User: The target is the Cd(II)/Pb(II)-responsive transcriptional regulator, and the binder is a 92-residue minibinder.

Target sequence: MLIGELAKRTGCDTATIRFYERERLLPAPGRSEAGYRLYSQEHDTRLRFILRCRQLGMRLHEIRQLQELQTHPNRACDDIDALLERHIALVRQRITALNELEIKLHELRGCCRQKTKVGECGILTALTLPGAM

Starting binder, the first parent sequence: GRAERAERRELARAARRFERLDQSGRASRREIVDALDRAFDAAERVVRRDPRRAARLAELREFWRDFKRIYLAGGQQATDYLIDFVELLLEL

Predicted structure:
């Protein structure tokens, strides 16, 4: 398949697909007689794996580590456990920050019960003041 | 040499400035792009006397140009790719 079809099937833009190919997270594609890149089902499968890792917030070097572990299935899982523990800690930090944001939004919501002019709105006044966030 | 060590310290400073702006959550997209452009400029000084690393940097700058355009247009491209560029620059 051409890069445009791979991009459509996966939802990954072509610039990102070429970036992953160049960074060797994807194997080199084949070439058509016209010289266009030809991608296979293996490329689709590997790209979907990369995209799932990205959804977990993983960086390139971490994705490379997971790809290497996939090619050596008899290795100990200790490195995977350490990587997952780090990402779980990052997720917990994000959850805490989102909970604090939710609390702040409720407080801002309580600043103004009447919707009049924008200049008189307590919500906008609170957002303007230092320390509102 | 001594000159290269100084240039690498400048690159590390540019990378840390990008990271602080990114982590603050308050920087505009233009400010983030400017910080990463400065990191690329610092990396260019590090590699200018090494043709292989200079060619590698030129390649990264081509990819950055595409991502920068999408990012400034408000695209859904994740901030995660910005950090990847910084890591790749530090590896030069």
């Amino acid at each position: 398949m051409l890069i445009g079809e791979l991009a459509k099937r996966t939802g990954c833009d072509t610039a990102t697909i070429r970036f992953y190919e160049r960074e060797r997270l994807l194997p080199a594609p084949g070439r058509s007689e016209a010289g266009y890149r030809l991608y296979s089902q293996e490329h689709d499968t590997r790209l979907r794996f990369i995209l799932r890792c990205r959804q977990l917030g993983m960086r390139l070097h971490e994705i490379r580590q997971l790809q290497e572990l996939q090619t050596h299935p008899n290795r100990a899982c200790d490195d995977i456990d350490a990587l997952l523990e780090r990402h779980i800690a990052l997720v917990r930090q994000r959850i805490t920050a989102l909970n604090e944001l939710e609390i702040k939004l409720h407080e801002l919501r309580g600043c103004c019960r009447q919707k009049t002019k924008v200049g008189e709105c307590g919500i906008l006044t609170a957002l303007t003041l230092p320390g509102a966030m | 040499g001594r000159a290269e060590r100084a240039e690498r310290r400048e690159l590390a400073r540019a990378a840390r400035r990008f990271e602080r702006l990114d982590q603050s959550g308050r920087a505009s997209r233009r400010e983030i792009v400017d910080a990463l452009d400065r990191a690329f400029d610092a990396a260019e000084r590090v590699v200018r006397r090494d043709p292989r690393r200079a060619a590698r940097l030129a390649e990264l700058r081509e990819f950055w140009r595409d991502f920068k355009r999408i990012y400034l247009a408000g695209g859904q491209q994740a901030t995660d790719y910005l950090i990847d560029f910084v890591e790749l620059l530090l590896e030069l």

The structures and the effects on binding discussed here are all computed, taken from a structure prediction model's scoring of the interface, not measured. Take leucine in place of Phe67 first. Phe67 is on the binder's third helix and packs against the target's Thr16 and Phe19. Real talk, is this change bad news for binding?

Model: Yes, predicted binding suffers, so the parent sequence stays as it is. The model no longer settles on a reliable pose, which leaves no new contacts to read. Leucine is still greasy but smaller and not aromatic, so it probably fills the space beside the target's Phe19 less well.

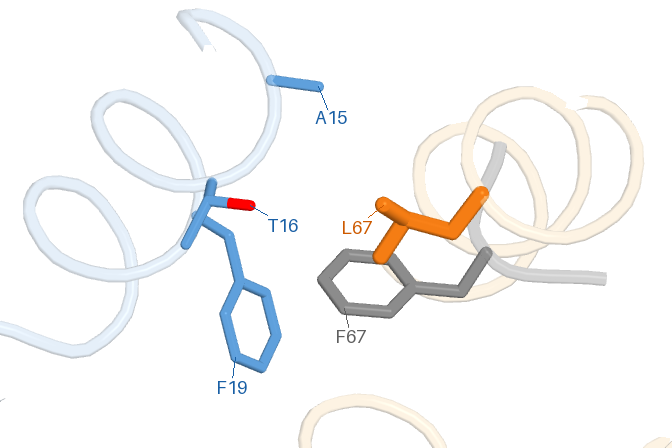
Leucine in place of the binder's Phe67, near the target's Ala15, Thr16 and Phe19, with the old side chain in gray, the new one in orange and target residues in blue. Here and below, any dashes link polar atoms that lie close in one sampled model; the text counts only contacts that most of the models share.

User: Next, isoleucine in place of Glu87, on the fourth helix. Glu87 packs on the target's Arg59, forms a salt bridge with it and hydrogen-bonds to the target's His61. Would this variant be a stronger or a weaker candidate for binding the target?

Model: Weaker, by the prediction, and it is not carried forward. Again the modelled complex is too uncertain to show where the new side chain goes. Isoleucine has no charge to offer the target's Arg59, so losing the salt bridge is a likely cause.

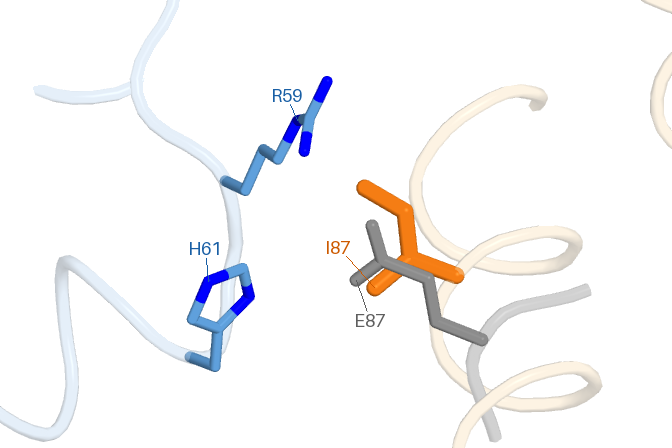
Isoleucine in place of the binder's Glu87, near the target's Arg59 and His61.

User: What about aspartate in place of Glu87? The starting contacts are the same: packing and a salt bridge with the target's Arg59, and a hydrogen bond to His61. Describe the change in predicted affinity.

Model: Predicted affinity rises, and this variant becomes the parent sequence. Asp87 still packs on the target's Arg59 and keeps the salt bridge, but the hydrogen bond to His61 is gone. Elsewhere, the binder's Gln77 hydrogen-bonds to the backbone of the target's Gly11 instead of to Asp13, Asp84 now packs on Phe19, and Tyr81 loses its hydrogen bond to Tyr20. Keeping the negative charge fits the result, but such mixed gains and losses don't fully explain an improvement.

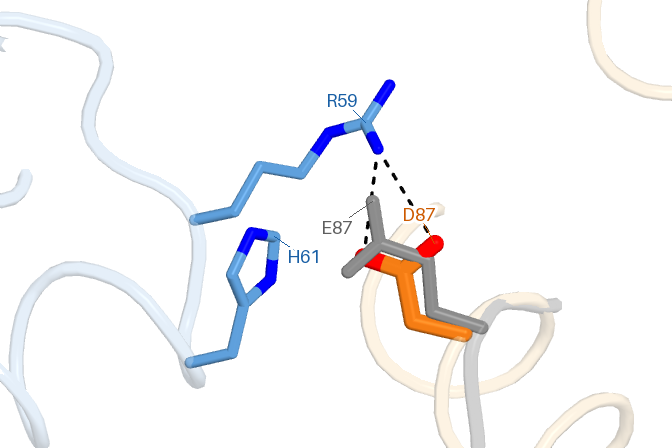
Aspartate in place of the binder's Glu87, near the target's Arg59 and His61.

User: Now three changes together: isoleucine in place of Phe63, glutamine in place of Phe67 and arginine in place of Leu88. Phe63 packs on the target's Arg18, Phe19 and Arg22; Phe67 on Ala15, Thr16 and Phe19; Leu88, on the fourth helix, on Phe19 and Glu23. Would swapping the parent sequence for this variant improve our hit?

Model: No, it's a large predicted setback, and the parent sequence stands. No dependable interface emerges, so the new contacts are unknown. All three old side chains meet the target's Phe19, and two of them give way to polar or charged ones, which probably strips away much of the greasy contact there. The prediction can't divide the blame among the three.

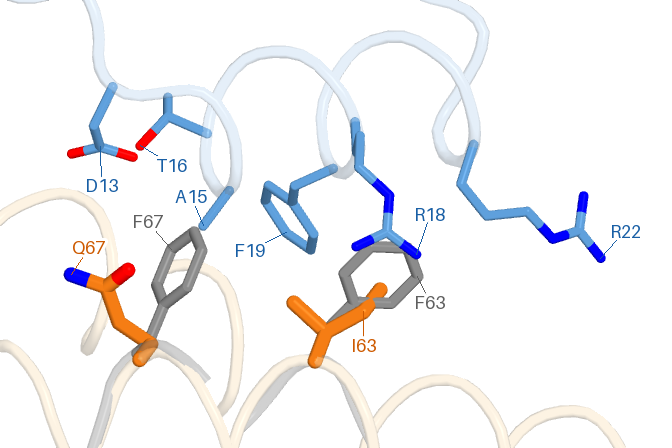
Isoleucine in place of the binder's Phe63 and glutamine in place of Phe67, laid onto the earlier design's pose near the target's Phe19 and Arg22.

User: Another set of three, all on the fourth helix: tryptophan in place of Asp80, asparagine in place of Tyr81 and alanine in place of Val86. Asp80 only grazes the target's Arg54, Tyr81 packs on Thr16, Tyr20 and Arg54, and Val86 has no lasting contact with the target. Does this weaken or strengthen binding?

Model: It strengthens binding in the prediction, and all three changes are carried forward. Trp80 sits lightly against the target's Tyr20 and Arg54, Asn81 keeps only a slight touch on Arg54, and Ala86 stays out of contact. The binder's Arg56 also no longer sits close to the like-charged Arg22. That relief may help, but the direct contacts look thinner, so they don't account for the gain, and no single change can claim it.

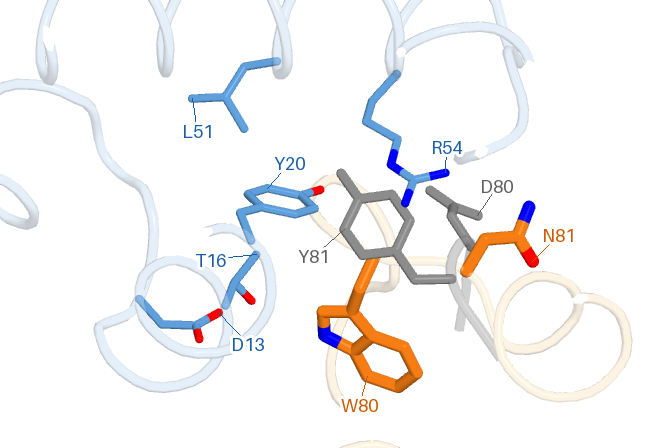
Tryptophan in place of the binder's Asp80 and asparagine in place of Tyr81, near the target's Thr16, Tyr20 and Arg54.

User: Consider methionine in place of Glu19, valine in place of the binder's Leu60 and aspartate in place of Leu88. Glu19, on the first helix, has a salt bridge with the target's Arg59; the binder's Leu60 lightly touches Glu23; Leu88 packs on Phe19 and Glu23. Categorise the set: affinity-enhancing, affinity-reducing or affinity-neutral?

Model: Affinity-reducing, and strongly so in the prediction; none of it is kept. The model can't place this variant with confidence. One likely problem is charge: methionine can't pair with the target's Arg59, and aspartate would put a negative charge where Leu88 met Glu23. The three effects remain entangled.

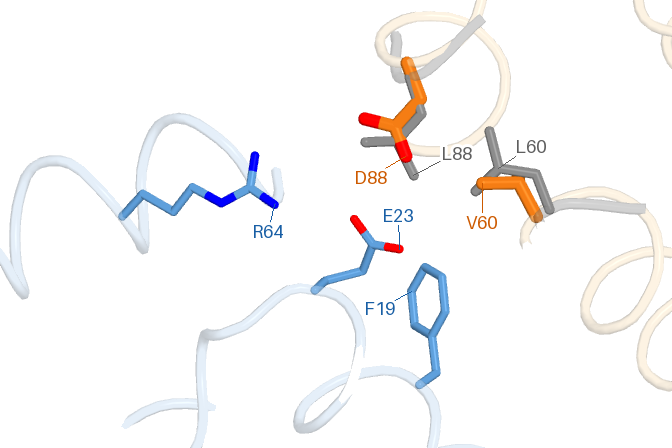
Aspartate in place of the binder's Leu88 and valine in place of its Leu60, laid onto the earlier design's pose near the target's Phe19 and Glu23.

User: Real talk, is leucine in place of Phe85 bad news for binding? Phe85 is on the fourth helix and packs on the target's Phe19.

Model: No, good news: predicted binding rises, and the parent sequence now carries Leu85. The new side chain still packs on the target's Phe19. Trp80 gains packing on Gly57 and Met58, while Asp84 loses its hydrogen bond to the backbone of the target's Leu60. A smaller greasy residue seems to be enough here, and the fuller tryptophan contact may be what pays.

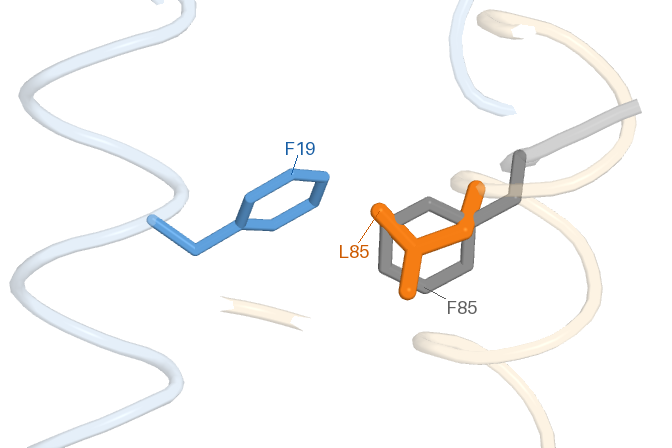
Leucine in place of the binder's Phe85, near the target's Phe19.

User: Would threonine in place of Glu4 make a stronger or a weaker candidate? Glu4 is on the first helix and has no steady contact with the target.

Model: Neither; the two are predicted to be equivalent, and the parent sequence is kept. Thr4 doesn't reach the target either, which probably explains why trading a charged side chain for a small polar one matters so little.

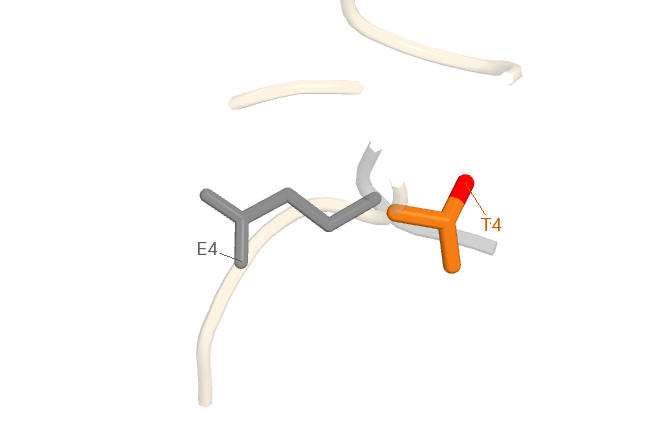
Threonine in place of the binder's Glu4, with no target residue close enough to be drawn.

User: Take aspartate in place of Glu19, isoleucine in place of Phe63 and phenylalanine in place of Trp80. Glu19 has its salt bridge with the target's Arg59, Phe63 packs on Arg18, Phe19 and Arg22, and Trp80 packs on Arg54, Gly57, Met58 and Arg59. Describe the change in predicted affinity.

Model: Predicted affinity falls sharply, and the parent sequence holds. Asp19 merely brushes the target's Arg59, Ile63 keeps Phe19 and Arg22 but loses Arg18, and Phe80 retains only a faint touch on Arg54. Each new side chain is smaller than the old one, so lost reach is a fair inference, though the share of each change is unknown.

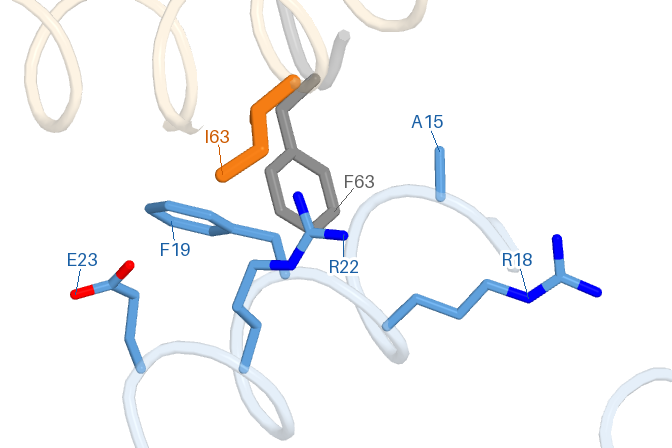
Isoleucine in place of the binder's Phe63, near the target's Arg18, Phe19 and Arg22.

User: Would swapping the parent sequence for a variant with glutamate in place of Phe63 improve our hit? Phe63 packs on the target's Arg18, Phe19 and Arg22.

Model: No, a predicted setback, so Phe63 stays. Glu63 does form a salt bridge with the target's Arg22 and still packs on Arg22 and Phe19. But it comes close to the like-charged Glu23, and the binder's Glu59 loses both its packing on Arg22 and its salt bridge there. The new charge pair seems to replace an old one rather than add to it.

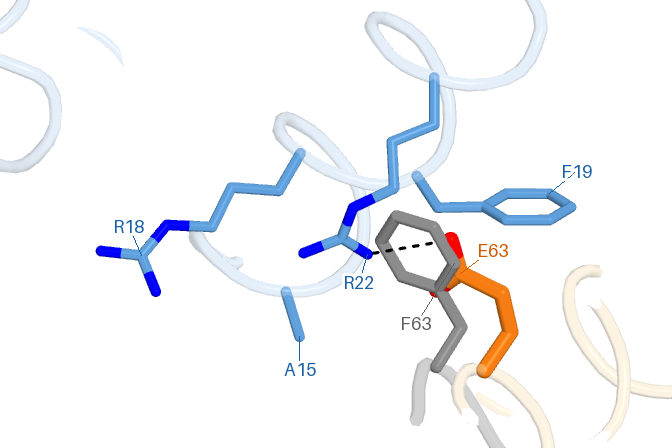
Glutamate in place of the binder's Phe63, near the target's Arg18, Phe19 and Arg22.

User: Does the combination of lysine in place of Arg56, valine in place of Trp80 and serine in place of Leu85 weaken or strengthen binding? Arg56, on the third helix, has a salt bridge with the target's Glu23 but sits near Arg22. Trp80 packs on Arg54, Gly57, Met58 and Arg59, and Leu85 on Phe19.

Model: It weakens binding in the prediction, and the parent sequence is unchanged. Lys56 keeps the salt bridge with the target's Glu23, Val80 packs on Arg54 alone, and Ser85 has no steady contact. The binder's Glu59 also ends up near the like-charged Glu23. Loss of greasy surface at 80 and 85 is the likelier cause, but the two can't be separated.

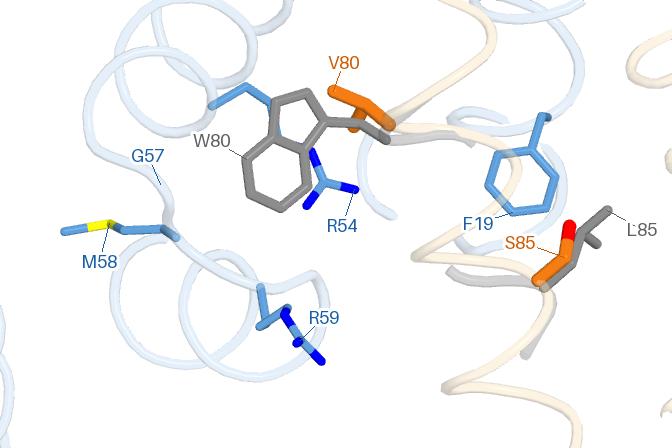
Valine in place of the binder's Trp80 and serine in place of Leu85, near the target's Phe19, Arg54, Gly57 and Met58.

User: Categorise this set: aspartate in place of Glu19, arginine in place of the binder's Glu59 and methionine in place of Phe63. Glu19 has a salt bridge with the target's Arg59, the binder's Glu59 packs on and has a salt bridge with Arg22, and Phe63 packs on Arg18, Phe19 and Arg22.

Model: Affinity-reducing, by the prediction, and not carried forward. Asp19 barely reaches the target's Arg59, the binder's new Arg59 scarcely meets Arg22, and Met63 keeps Phe19 and Arg22 but not Arg18. The binder's Arg56 also comes near the target's Arg64, another positive charge. Reversing the charge opposite Arg22 probably hurts, though it isn't tested alone.

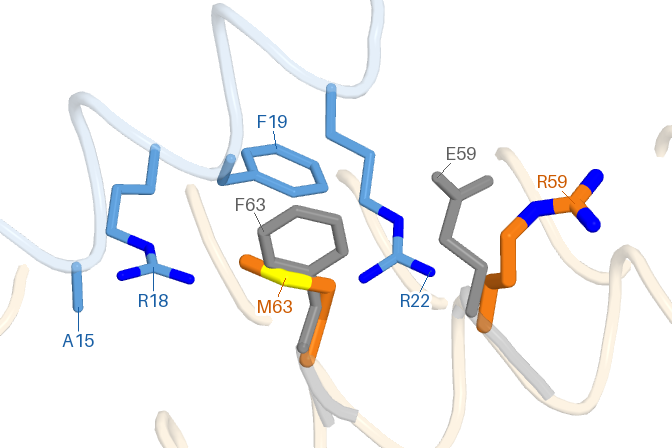
Methionine in place of the binder's Phe63 and arginine in place of its Glu59, near the target's Arg18, Phe19 and Arg22.

User: Real talk, is it bad news to put lysine in place of Arg56, isoleucine in place of Leu85 and phenylalanine in place of Leu88? Arg56 has its salt bridge with the target's Glu23, Leu85 packs on Phe19, and Leu88 packs on Phe19, Glu23 and Leu60.

Model: Yes, predicted binding suffers badly, and the parent sequence remains. No trustworthy pose comes out. Charge and greasiness are all preserved, so a poor fit of the new shapes is a reasonable guess, but the contacts can't confirm it or single out one change.

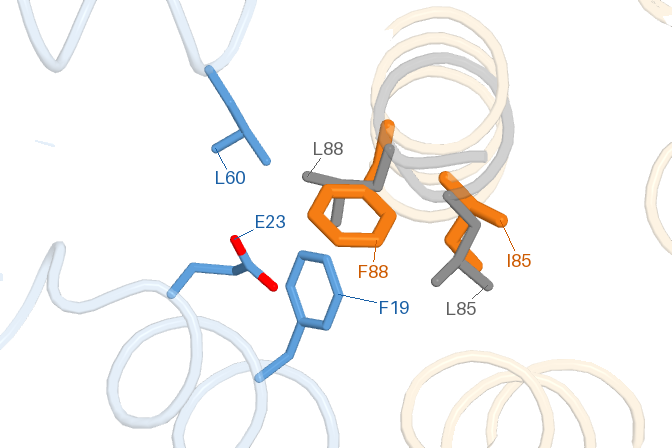
Phenylalanine in place of the binder's Leu88 and isoleucine in place of Leu85, near the target's Phe19, Glu23 and Leu60.

User: Would a variant with lysine in place of the binder's Leu60, isoleucine in place of Asp84 and glutamine in place of Asp87 be stronger or weaker? Leu60 just touches the target's Glu23, Asp84 packs on Phe19 and Leu60 and has a salt bridge with Arg54, and Asp87 has a salt bridge with Arg59.

Model: Much weaker, the prediction says, and nothing is kept. The model offers no firm placement. Two acids that pair with target arginines become uncharged, which is the probable cost, although the lysine's part is unknown.

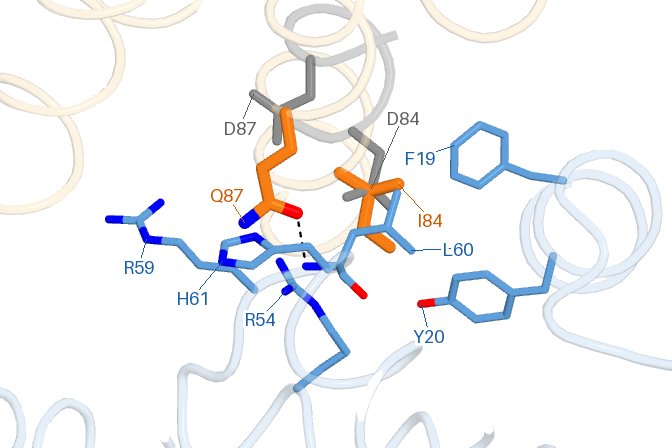
Isoleucine in place of the binder's Asp84 and glutamine in place of Asp87, near the target's Arg54, Arg59 and Leu60.

User: Describe the change in predicted affinity from leucine in place of Ile70, a third-helix residue that only grazes the target's Asp13 and Ala15.

Model: Predicted affinity holds steady, and the parent sequence is retained. Leu70 makes the same light touches, and Trp80 loses its packing on the target's Met58. Two greasy residues of equal size at the edge of the contact are probably interchangeable.

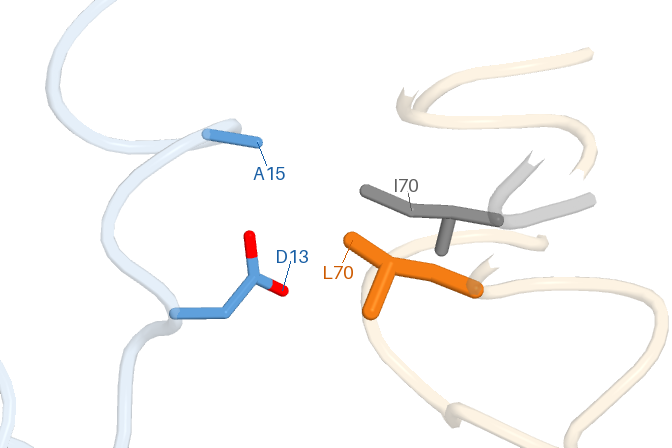
Leucine in place of the binder's Ile70, near the target's Asp13 and Ala15.

User: And would tyrosine in place of Asp87 improve our hit? Asp87 has its salt bridge with the target's Arg59.

Model: No, a predicted setback, and the parent sequence keeps Asp87. Tyr87 packs on the target's Arg59 but can't replace the salt bridge, the likely reason for the loss. Trp80 also loses Met58, but the same loss comes with leucine at position 70, where predicted binding holds steady.

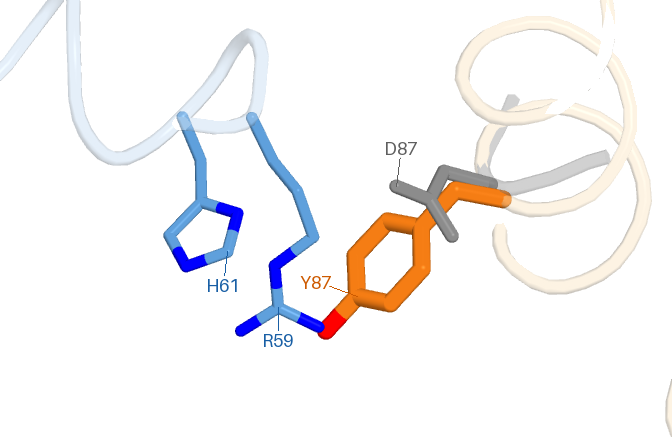
Tyrosine in place of the binder's Asp87, near the target's Arg59 and His61.

User: Which sequence is best overall, then?

Model: The parent sequence with Trp80, Asn81, Leu85, Ala86 and Asp87, predicted to bind far better than the starting binder.

Best binder: GRAERAERRELARAARRFERLDQSGRASRREIVDALDRAFDAAERVVRRDPRRAARLAELREFWRDFKRIYLAGGQQATWNLIDLADLLLEL

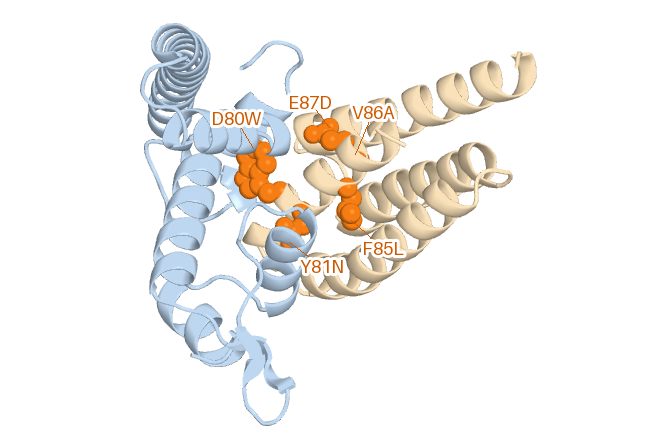
The whole final complex, with the target in pale blue, the binder in pale orange and the side chains that differ from the start as orange spheres.

User: So what does this target want from a binder?

Model: The predictions favor a greasy core around the target's Phe19, ringed by acids that meet its arginines. Position 67 wants phenylalanine: leucine alone is worse. Position 63 also favors phenylalanine, since glutamate alone loses, while isoleucine and methionine appear only in losing combinations. Position 85 prefers leucine to phenylalanine; serine and isoleucine fail there in company. Leu88 looks worth keeping, though its replacements are never tested alone.

The clearest charge lesson is at 87, facing the target's Arg59: aspartate beats glutamate, while isoleucine and tyrosine each lose. Glu19, Glu59 and Asp84 also pair with target arginines, and Arg56 pairs with Glu23; keeping them is sensible, but the evidence comes from mixed sets. So does the case for a broad tryptophan at 80. Positions 4 and 70 tolerate the one swap each has seen. Above all, avoid polar side chains against Phe19 and the loss of an acid that faces an arginine.